# Side-chain changes in a nanobody against a colicin D immunity protein domain

The target is a colicin D immunity protein domain-containing protein from Pseudomonadota.

Target sequence: MSSIEWLEPYILLVTQFVVGEVTAGQFEASYMDMFKNESREIPDDIYDVLNDLFSDVDAYCGDPDLRGDEDLDELTLLSRAKEALRKLT

Starting nanobody, numbered sequentially along the chain: QVQLQESGGGLVQPGGSLRLSCAASGFTLDDYLMSWVRQAPGEGREWVSSIIEKRGLAYYADSVKGRFTIARDNVKNTLYLLMDSLKSDDTAVYYCARLDLGDPSSPFSWGQGTQVTVSS

Predicted starting complex, target first:
Amino acid sequence: MSSIEWLEPYILLVTQFVVGEVTAGQFEASYMDMFKNESREIPDDIYDVLNDLFSDVDAYCGDPDLRGDEDLDELTLLSRAKEALRKLT
Amino acid sequence: QVQLQESGGGLVQPGGSLRLSCAASGFTLDDYLMSWVRQAPGEGREWVSSIIEKRGLAYYADSVKGRFTIARDNVKNTLYLLMDSLKSDDTAVYYCARLDLGDPSSPFSWGQGTQVTVSS
């Protein structure tokens, strides 16, 4: 059996966003909560993927009127989520 | 060329079972994220289930969890949806869909769909 059962909630949440089951706003809220509450020891290579995605989620701004040059729109966040999912699977 | 061809739909009574198939050609199933998506009359498309390329791990919408099983046969290059305990709310056209995770800009590729009708 896989030693990565703790990783499955992240893979599930990212998959739900990629396939359109959850909105970008729902994904943002859930991912931020999950990663901020993570207390387990995560291998460095996997932590880097999750942390890079956290940075992307943190940079996401759904309101084009408030979005600055360093903020991500929904399509860019979606692209980053697909890349994270590829790296985790 | 990429092709997805669904089959196995039909008319079934509530509580019944069906197995949908999606024959894939032009690509290898386990290189992609494969999904089942359904669309009821007058509604938008609703995600049903996905199977992730490398690990083969399956994920389900809450509305079908425990009743539906996604599976793939890499020898036949065919994706399946095993549906049990069918309800009238499951009536829809069911589509097989492919997503390339290695190309963030690529859209889903879709089949033509197969009709599932659950009626007493």
């Amino acid at each position: 059996m896989s030693s990565i059962e703790w990783l499955e909630p992240y893979i599930l949440l990212v998959t739900q966003f990629v396939v359109g089951e959850v909105t970008a706003g729902q994904f943002e809220a859930s991912y931020m909560d999950m990663f901020k509450n993570e207390s387990r020891e995560i291998p460095d290579d996997i932590y880097d993927v999750l942390n890079d995605l956290f940075s992307d989620v943190d940079a996401y701004c759904g309101d084009p009127d408030l979005r600055g040059d360093e903020d991500l729109d929904e399509l860019t966040l979606l692209s980053r989520a697909k890349e994270a999912l590829r790296k985790l699977t | 060329q990429v092709q997805l061809q669904e089959s196995g739909g039909g008319l079934v009574q509530p509580g019944g079972s069906l197995r949908l198939s999606c024959a894939a050609s032009g690509f290898t199933l386990d290189d992609y994220l494969m999904s089942w998506v359904r669309q009821a009359p007058g509604e938008g498309r609703e995600w049903v289930s996905s199977i992730i390329e490398k690990r083969g791990l399956a994920y389900y919408a809450d509305s079908v969890k425990g009743r539906f099983t996604i599976a793939r046969d890499n020898v036949k290059n065919t994706l399946y949806l095993l549906m049990d305990s069918l309800k009238s709310d499951d009536t829809a056209v069911y589509y097989c869909a492919r997503l390339d995770l290695g190309d963030p800009s690529s859209p889903f590729s879709w089949g033509q769909g197969t009709q599932v009708t659950v009626s007493s």

All structures and binding effects described here are computed predictions, not measurements.

## Candidate 1

Changing binder Ser35 to Tyr, Leu57 to Arg and Gly102 to Glu likely weakens engagement with the target. The original residues only graze target Val19, Glu8 and Arg86, respectively. Their larger replacements may crowd the interface, but the candidate cannot be placed reliably, so the cause is uncertain. The starting sequence remains the working design.

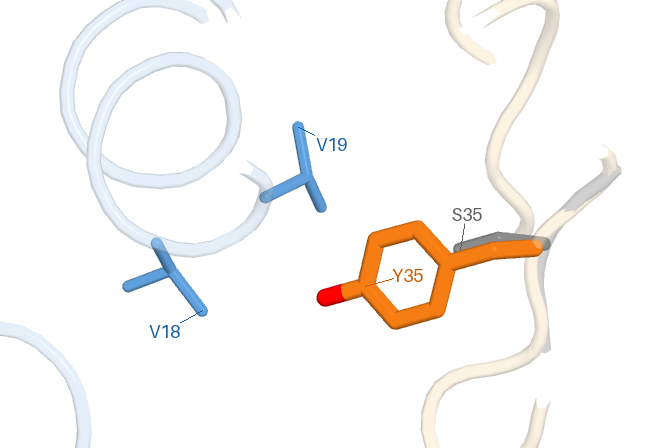
Ser35 to Tyr, overlaid on the earlier pose near target Val18 and Val19, with the old side chain gray, the new orange and the target blue. Dashes in these pictures mark polar contacts in a single prediction; the text follows the consensus of the predictions, so the two can differ.

## Candidate 2

If the binder takes on Asp30 to Ser and Arg55 to Asn, its engagement will likely be preserved. Position 30 makes no lasting contact in either form. Asn55 gives up arginine's hydrogen bond to the backbone of target Leu88, which suggests that this bond contributes little. Neither change is kept.

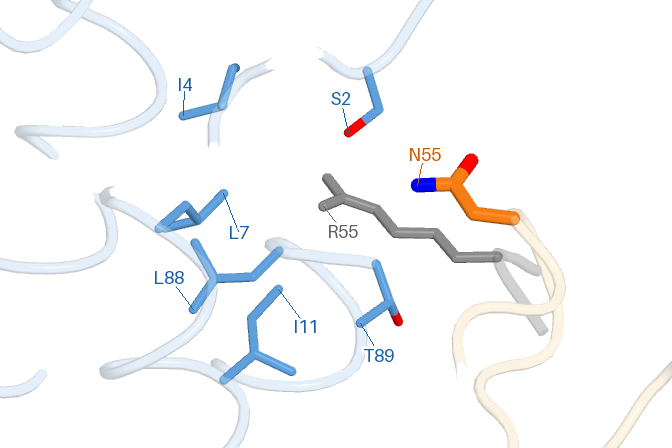
Arg55 to Asn, with target Leu88 and Thr89.

## Candidate 3

What Leu29 to Val and Ile52 to His do is boost predicted binding. In CDR2, Ile52 rests against target Thr89, whereas His52 also reaches Ile11, Thr15 and Leu85 and hydrogen-bonds to Thr15. Binder Glu53 gains a salt bridge with target Arg86, while binder Arg55 loses its backbone bond. Since position 29 has no stable contact, the broader reach of the ring is the likelier cause. Both changes enter the working design.

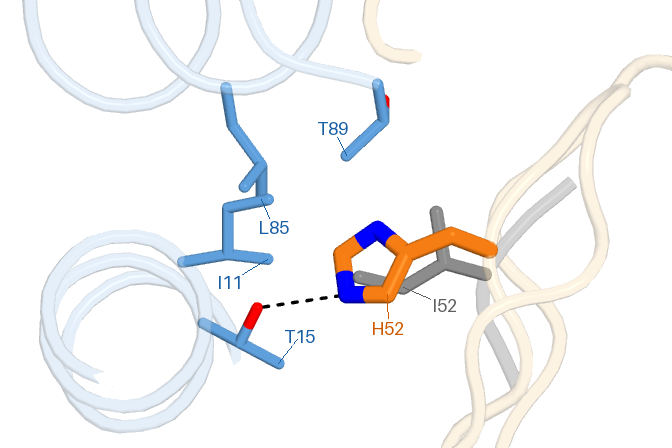
Ile52 to His, with target Ile11, Thr15, Leu85 and Thr89.

## Candidate 4

With Glu53 to Gln, Tyr59 to Arg and Leu99 to Asn, engagement likely fades sharply. No dependable complex emerges. The changes remove the charge that pairs with target Arg86, the ring lying on Ile11 and Leu12, and the nonpolar side chain against Lys82. Any of these losses could matter, and the working design stands.

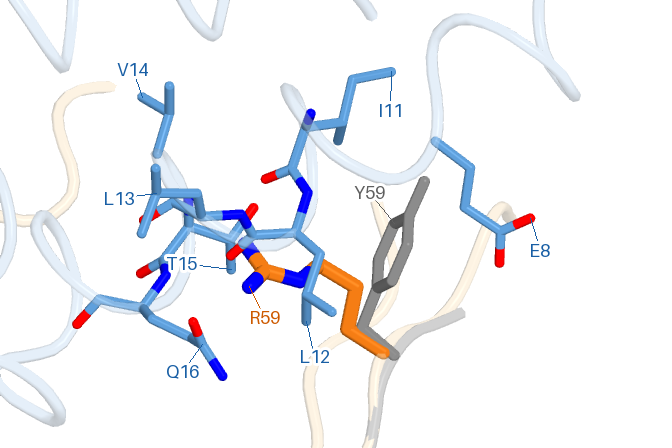
Tyr59 to Arg, overlaid on the earlier pose near target Glu8, Ile11 and Leu12.

## Candidate 5

If the binder adopts Leu99 to Ile and Gly102 to Asp, its engagement will likely be severely impaired. Asp102 forms a salt bridge with target Arg86, but Ile99 only brushes target Lys82, where leucine sits closely. Binder Pro104 loses its backbone hydrogen bond to that lysine, and binder His52 its packing against target Thr15. The new charge pair may come at the cost of CDR3's fit, although neither change is isolated. Both are discarded.

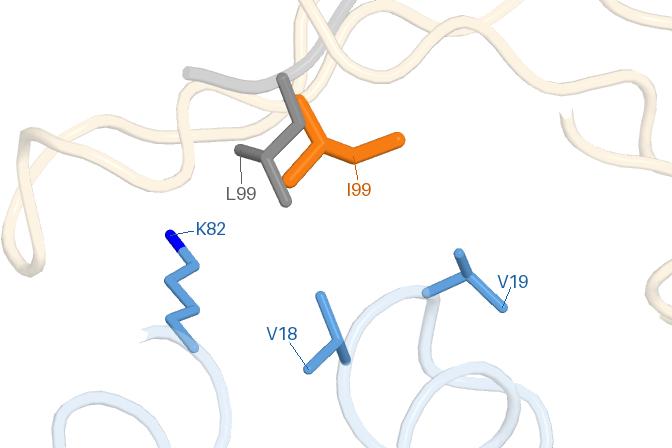
Leu99 to Ile, with target Val18, Val19 and Lys82.

## Candidate 6

The effect of His52 to Phe and Phe108 to Ile is to strengthen predicted binding. Phe52 retains target Ile11, Leu85 and Thr89 without the hydrogen bond to Thr15, suggesting that a nonpolar ring suits this largely hydrophobic patch. Ile108 preserves the contact with target Val19. In the binder framework, Trp47 gains packing against target Thr15 and a backbone hydrogen bond with Glu21, while Lys65 forms a salt bridge with target Glu8. Both changes are carried forward.

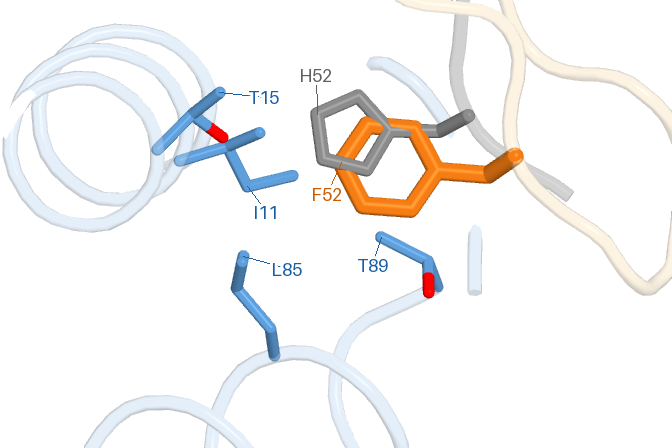
His52 to Phe, with target Ile11, Thr15, Leu85 and Thr89.

## Candidate 7

After Arg55 to Trp and Tyr59 to Asn, engagement likely falls steeply. Arg55 only skims the target, whereas Tyr59 lies across its Glu8, Ile11 and Leu12. A small, polar asparagine probably cannot cover that helical surface, though without a trustworthy pose the tryptophan cannot be excluded as a cause. Neither change is retained.

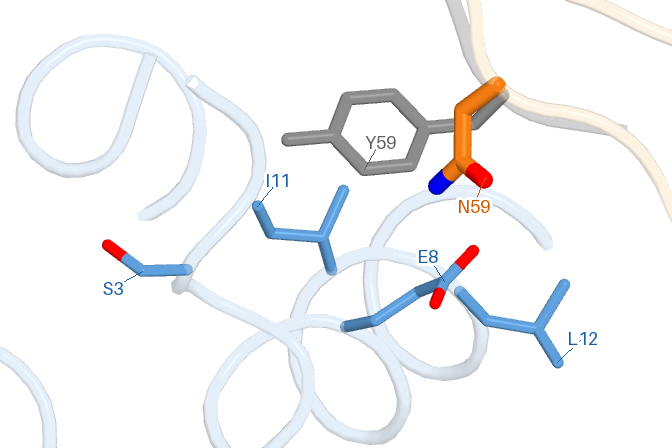
Tyr59 to Asn, with target Glu8, Ile11 and Leu12.

## Candidate 8

If the binder takes on Leu99 to Val and Ser105 to Asn, its engagement will likely be enhanced. Val99 meets target Val18 and Val19 more lightly than leucine, and position 105 loses a faint contact with target Ser79. Target Lys82 now hydrogen-bonds to the backbone of binder Asp100 and Asp103 instead of Pro104. The side-chain contacts do not explain the gain, which may reflect a resettled CDR3. Both changes are kept.

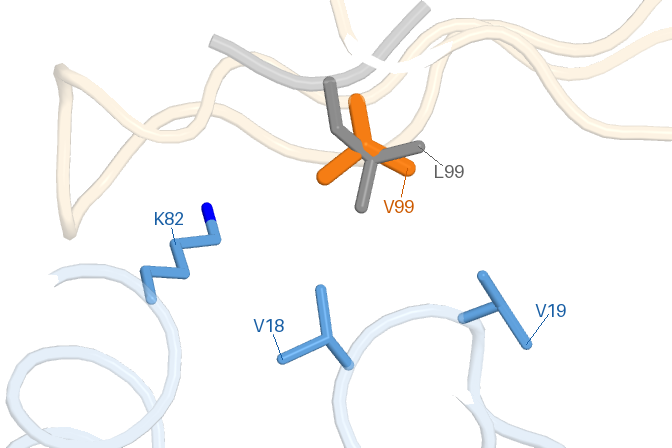
Leu99 to Val, with target Val18, Val19 and Lys82.

## Candidate 9

What Phe52 to Asn and Leu57 to Val do is greatly reduce predicted binding. Asn52 replaces the ring's packing against target Ile11, Leu85 and Thr89 with a hydrogen bond to the Thr89 backbone, and Val57 loses leucine's contact with that threonine. A polar bond appears to be poor compensation for uncovering nonpolar surface. The working design is unchanged.

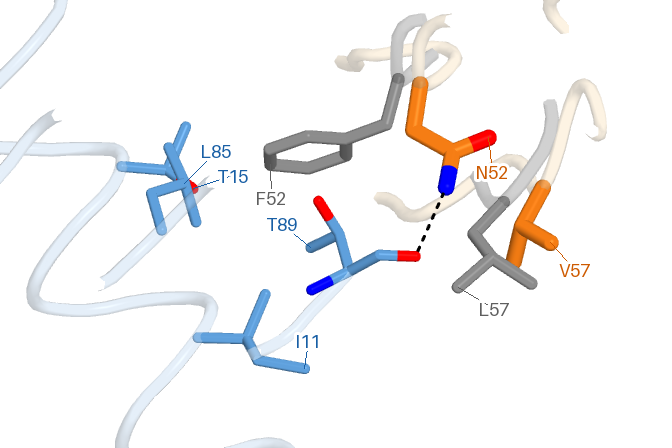
Phe52 to Asn and Leu57 to Val, with target Ile11, Leu85 and Thr89.

## Candidate 10

With Arg55 to Asn, Leu57 to Tyr and Val99 to Ile, engagement likely intensifies. Ile99 settles against target Val18, which valine only grazes, while positions 55 and 57 loosen their hold on target Thr89. Binder Arg45 gains a hydrogen bond to the backbone of target Val19, and binder Pro104 regains its bond to Lys82, although the salt bridge to target Arg86 disappears. Closer packing around Val18 and Val19 may outweigh the losses. All three changes are adopted, and isoleucine's success here casts suspicion on Asp102 in candidate 5.

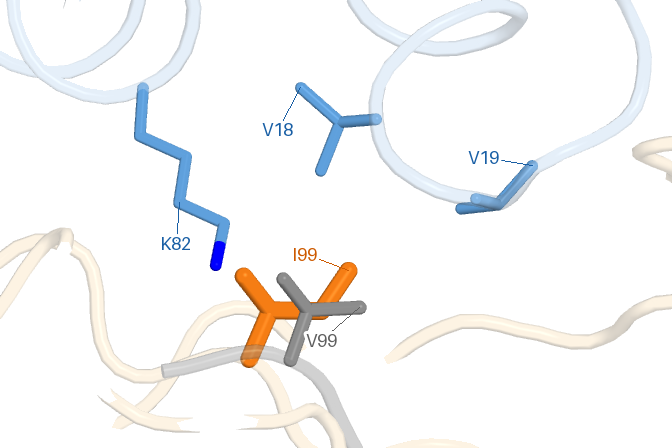
Val99 to Ile, with target Val18, Val19 and Lys82.

## Candidate 11

If the binder adopts Tyr57 to Leu and Ile99 to Leu, its engagement will likely be impaired. Neither residue at 57 holds the target, and Leu99 keeps target Val18 while adding Val19. The contacts therefore do not account for the decline, although isoleucine's shape may fit better. The candidate is set aside.

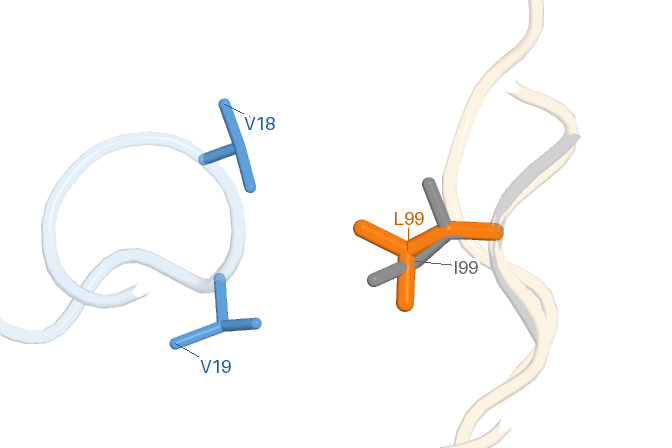
Ile99 to Leu, with target Val18 and Val19.

## Candidate 12

The effect of Ser50 to Gly and Tyr59 to Lys is to cut predicted binding drastically, leaving no credible pose. Ser50 lightly touches target Thr15, and glycine could loosen the binder backbone there. Lysine also lacks the flat ring that covers target Ile11 and Leu12, a loss shared with candidates 4 and 7. Neither change is kept.

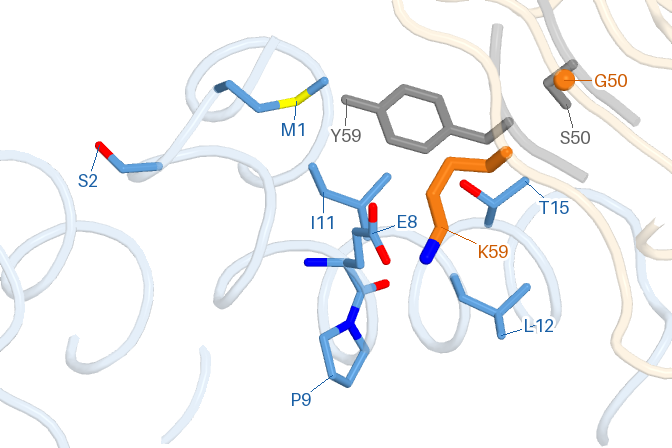
Tyr59 to Lys and Ser50 to Gly, with target Glu8, Ile11, Leu12 and Thr15.

## Candidate 13

With Leu33 to Pro and Phe52 to Met, engagement likely fades sharply, and the binder has no well-defined placement. Proline may distort CDR1 where Leu33 brushes target Leu85, while flexible methionine may cover target Ile11, Leu85 and Thr89 less well than a ring. The working design stands.

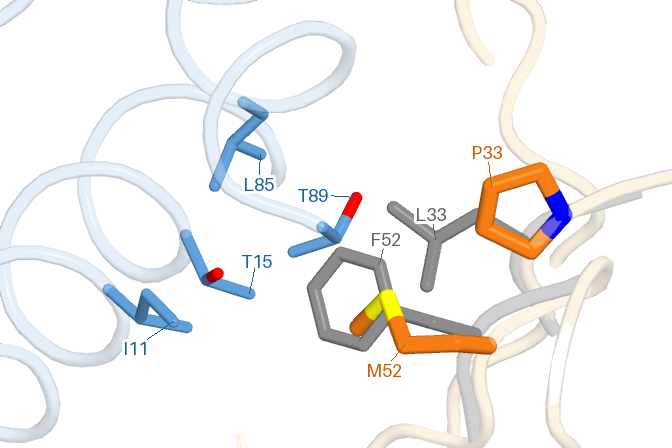
Phe52 to Met and Leu33 to Pro, overlaid on the earlier pose near target Ile11, Leu85 and Thr89.

## Candidate 14

If the binder takes on Lys54 to Arg and Tyr57 to Leu, its engagement will likely stay about the same. Arg54 loses lysine's hydrogen bond to the backbone of target Arg86, and Leu57 just reaches target Ser3. The apparent tolerance of Leu57 points to Leu99 as the liability in candidate 11. Neither change is carried forward.

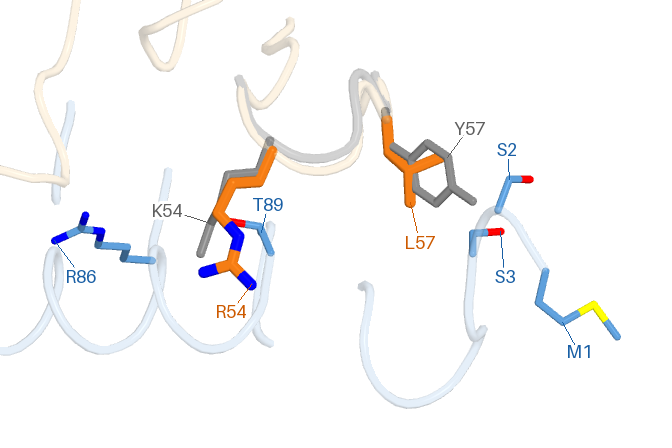
Lys54 to Arg and Tyr57 to Leu, with target Ser3, Arg86 and Thr89.

## Candidate 15

What Phe52 to Tyr, Lys54 to Thr and Asn55 to Glu do is reduce predicted binding. Tyr52 keeps the ring's contacts and adds a hydrogen bond to target Thr15, but Thr54 loses the bond to target Arg86 and Glu55 finds no steady partner. Burying a hydroxyl or making CDR2 more negative could be responsible. All three are discarded.

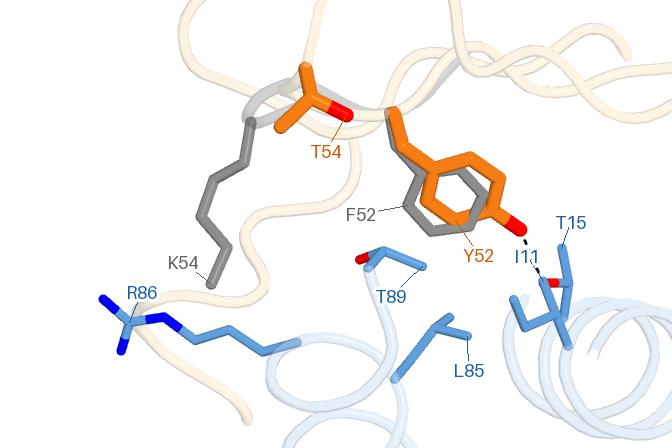
Phe52 to Tyr and Lys54 to Thr, with target Thr15, Arg86 and Thr89.

## Candidate 16

After Ser35 to Val and Ser50 to Thr, engagement likely weakens. Val35 gains contact with target Val19, and Thr50, like serine, only skims target Thr15. These contacts leave the decline unexplained, though branched side chains may fit poorly within the binder here. Both serines stay.

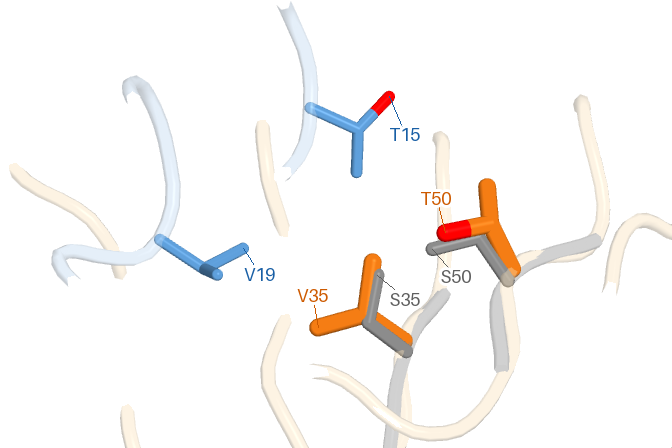
Ser35 to Val and Ser50 to Thr, with target Thr15 and Val19.

## Candidate 17

If the binder adopts Pro104 to Gln and Ile108 to Leu, its engagement will likely be impaired. Gln104 hydrogen-bonds to target Ser79 but loses proline's packing and backbone bond with Lys82, and binder Asn105 loses its own bond to Ser79. Leu108 sits closer against target Val19, apparently without compensating. Proline may hold CDR3 in a suitable shape. Neither change is kept.

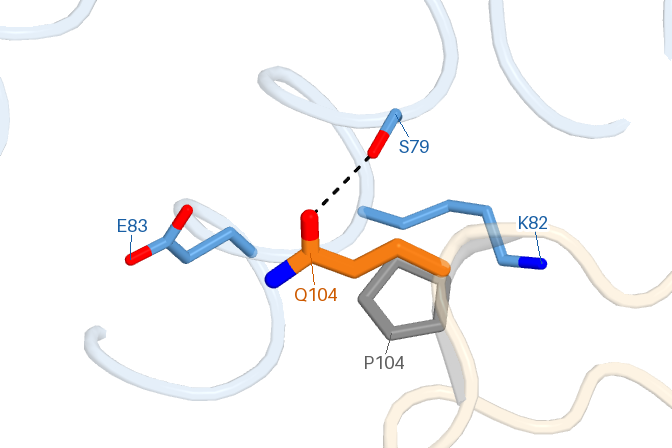
Pro104 to Gln, with target Ser79, Lys82 and Glu83.

## The resulting design and the target's preferences

Candidate 10 is the best design overall, with predicted binding far better than the start. It carries Val29, Phe52, Asn55, Tyr57, Ile99, Asn105 and Ile108.

Final sequence: QVQLQESGGGLVQPGGSLRLSCAASGFTVDDYLMSWVRQAPGEGREWVSSIFEKNGYAYYADSVKGRFTIARDNVKNTLYLLMDSLKSDDTAVYYCARIDLGDPNSPISWGQGTQVTVSS

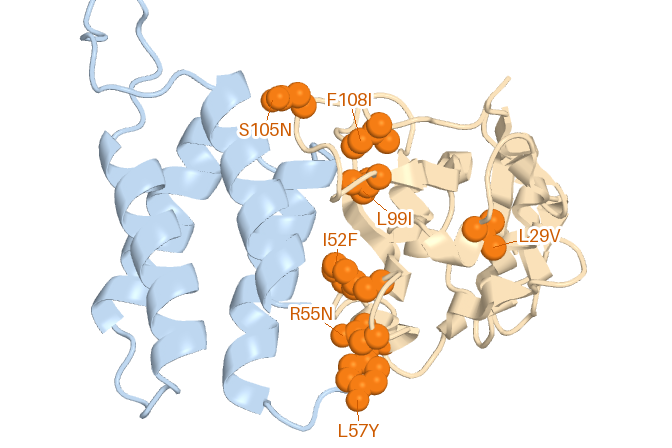
The final complex, with the target pale blue, the binder pale orange and side chains that differ from the start as orange spheres.

Because every candidate combines changes, preferences at single positions remain inferences. The predictions favor aromatic rings in binder CDR2: Phe52 against target Ile11, Leu85 and Thr89, and Tyr59 across target Glu8, Ile11 and Leu12. In CDR3 they favor a branched, nonpolar Ile99 against target Val18, and a loop in which Pro104 and Ser106 make backbone hydrogen bonds with target Lys82.

Unvaried binder residues carry much of the remaining interface. Leu101 lies against target Lys82, Leu85 and Arg86, framework Val37, Arg45 and Trp47 surround target Val19, and Lys65 pairs with target Glu8. Binder positions 55 and 57 appear comparatively tolerant.

The predictions disfavor removing either ring or Pro104, placing an acidic residue at 102, and enlarging Ser35. An added hydrogen bond or salt bridge does not reliably improve predicted binding, particularly when nonpolar packing is lost alongside it.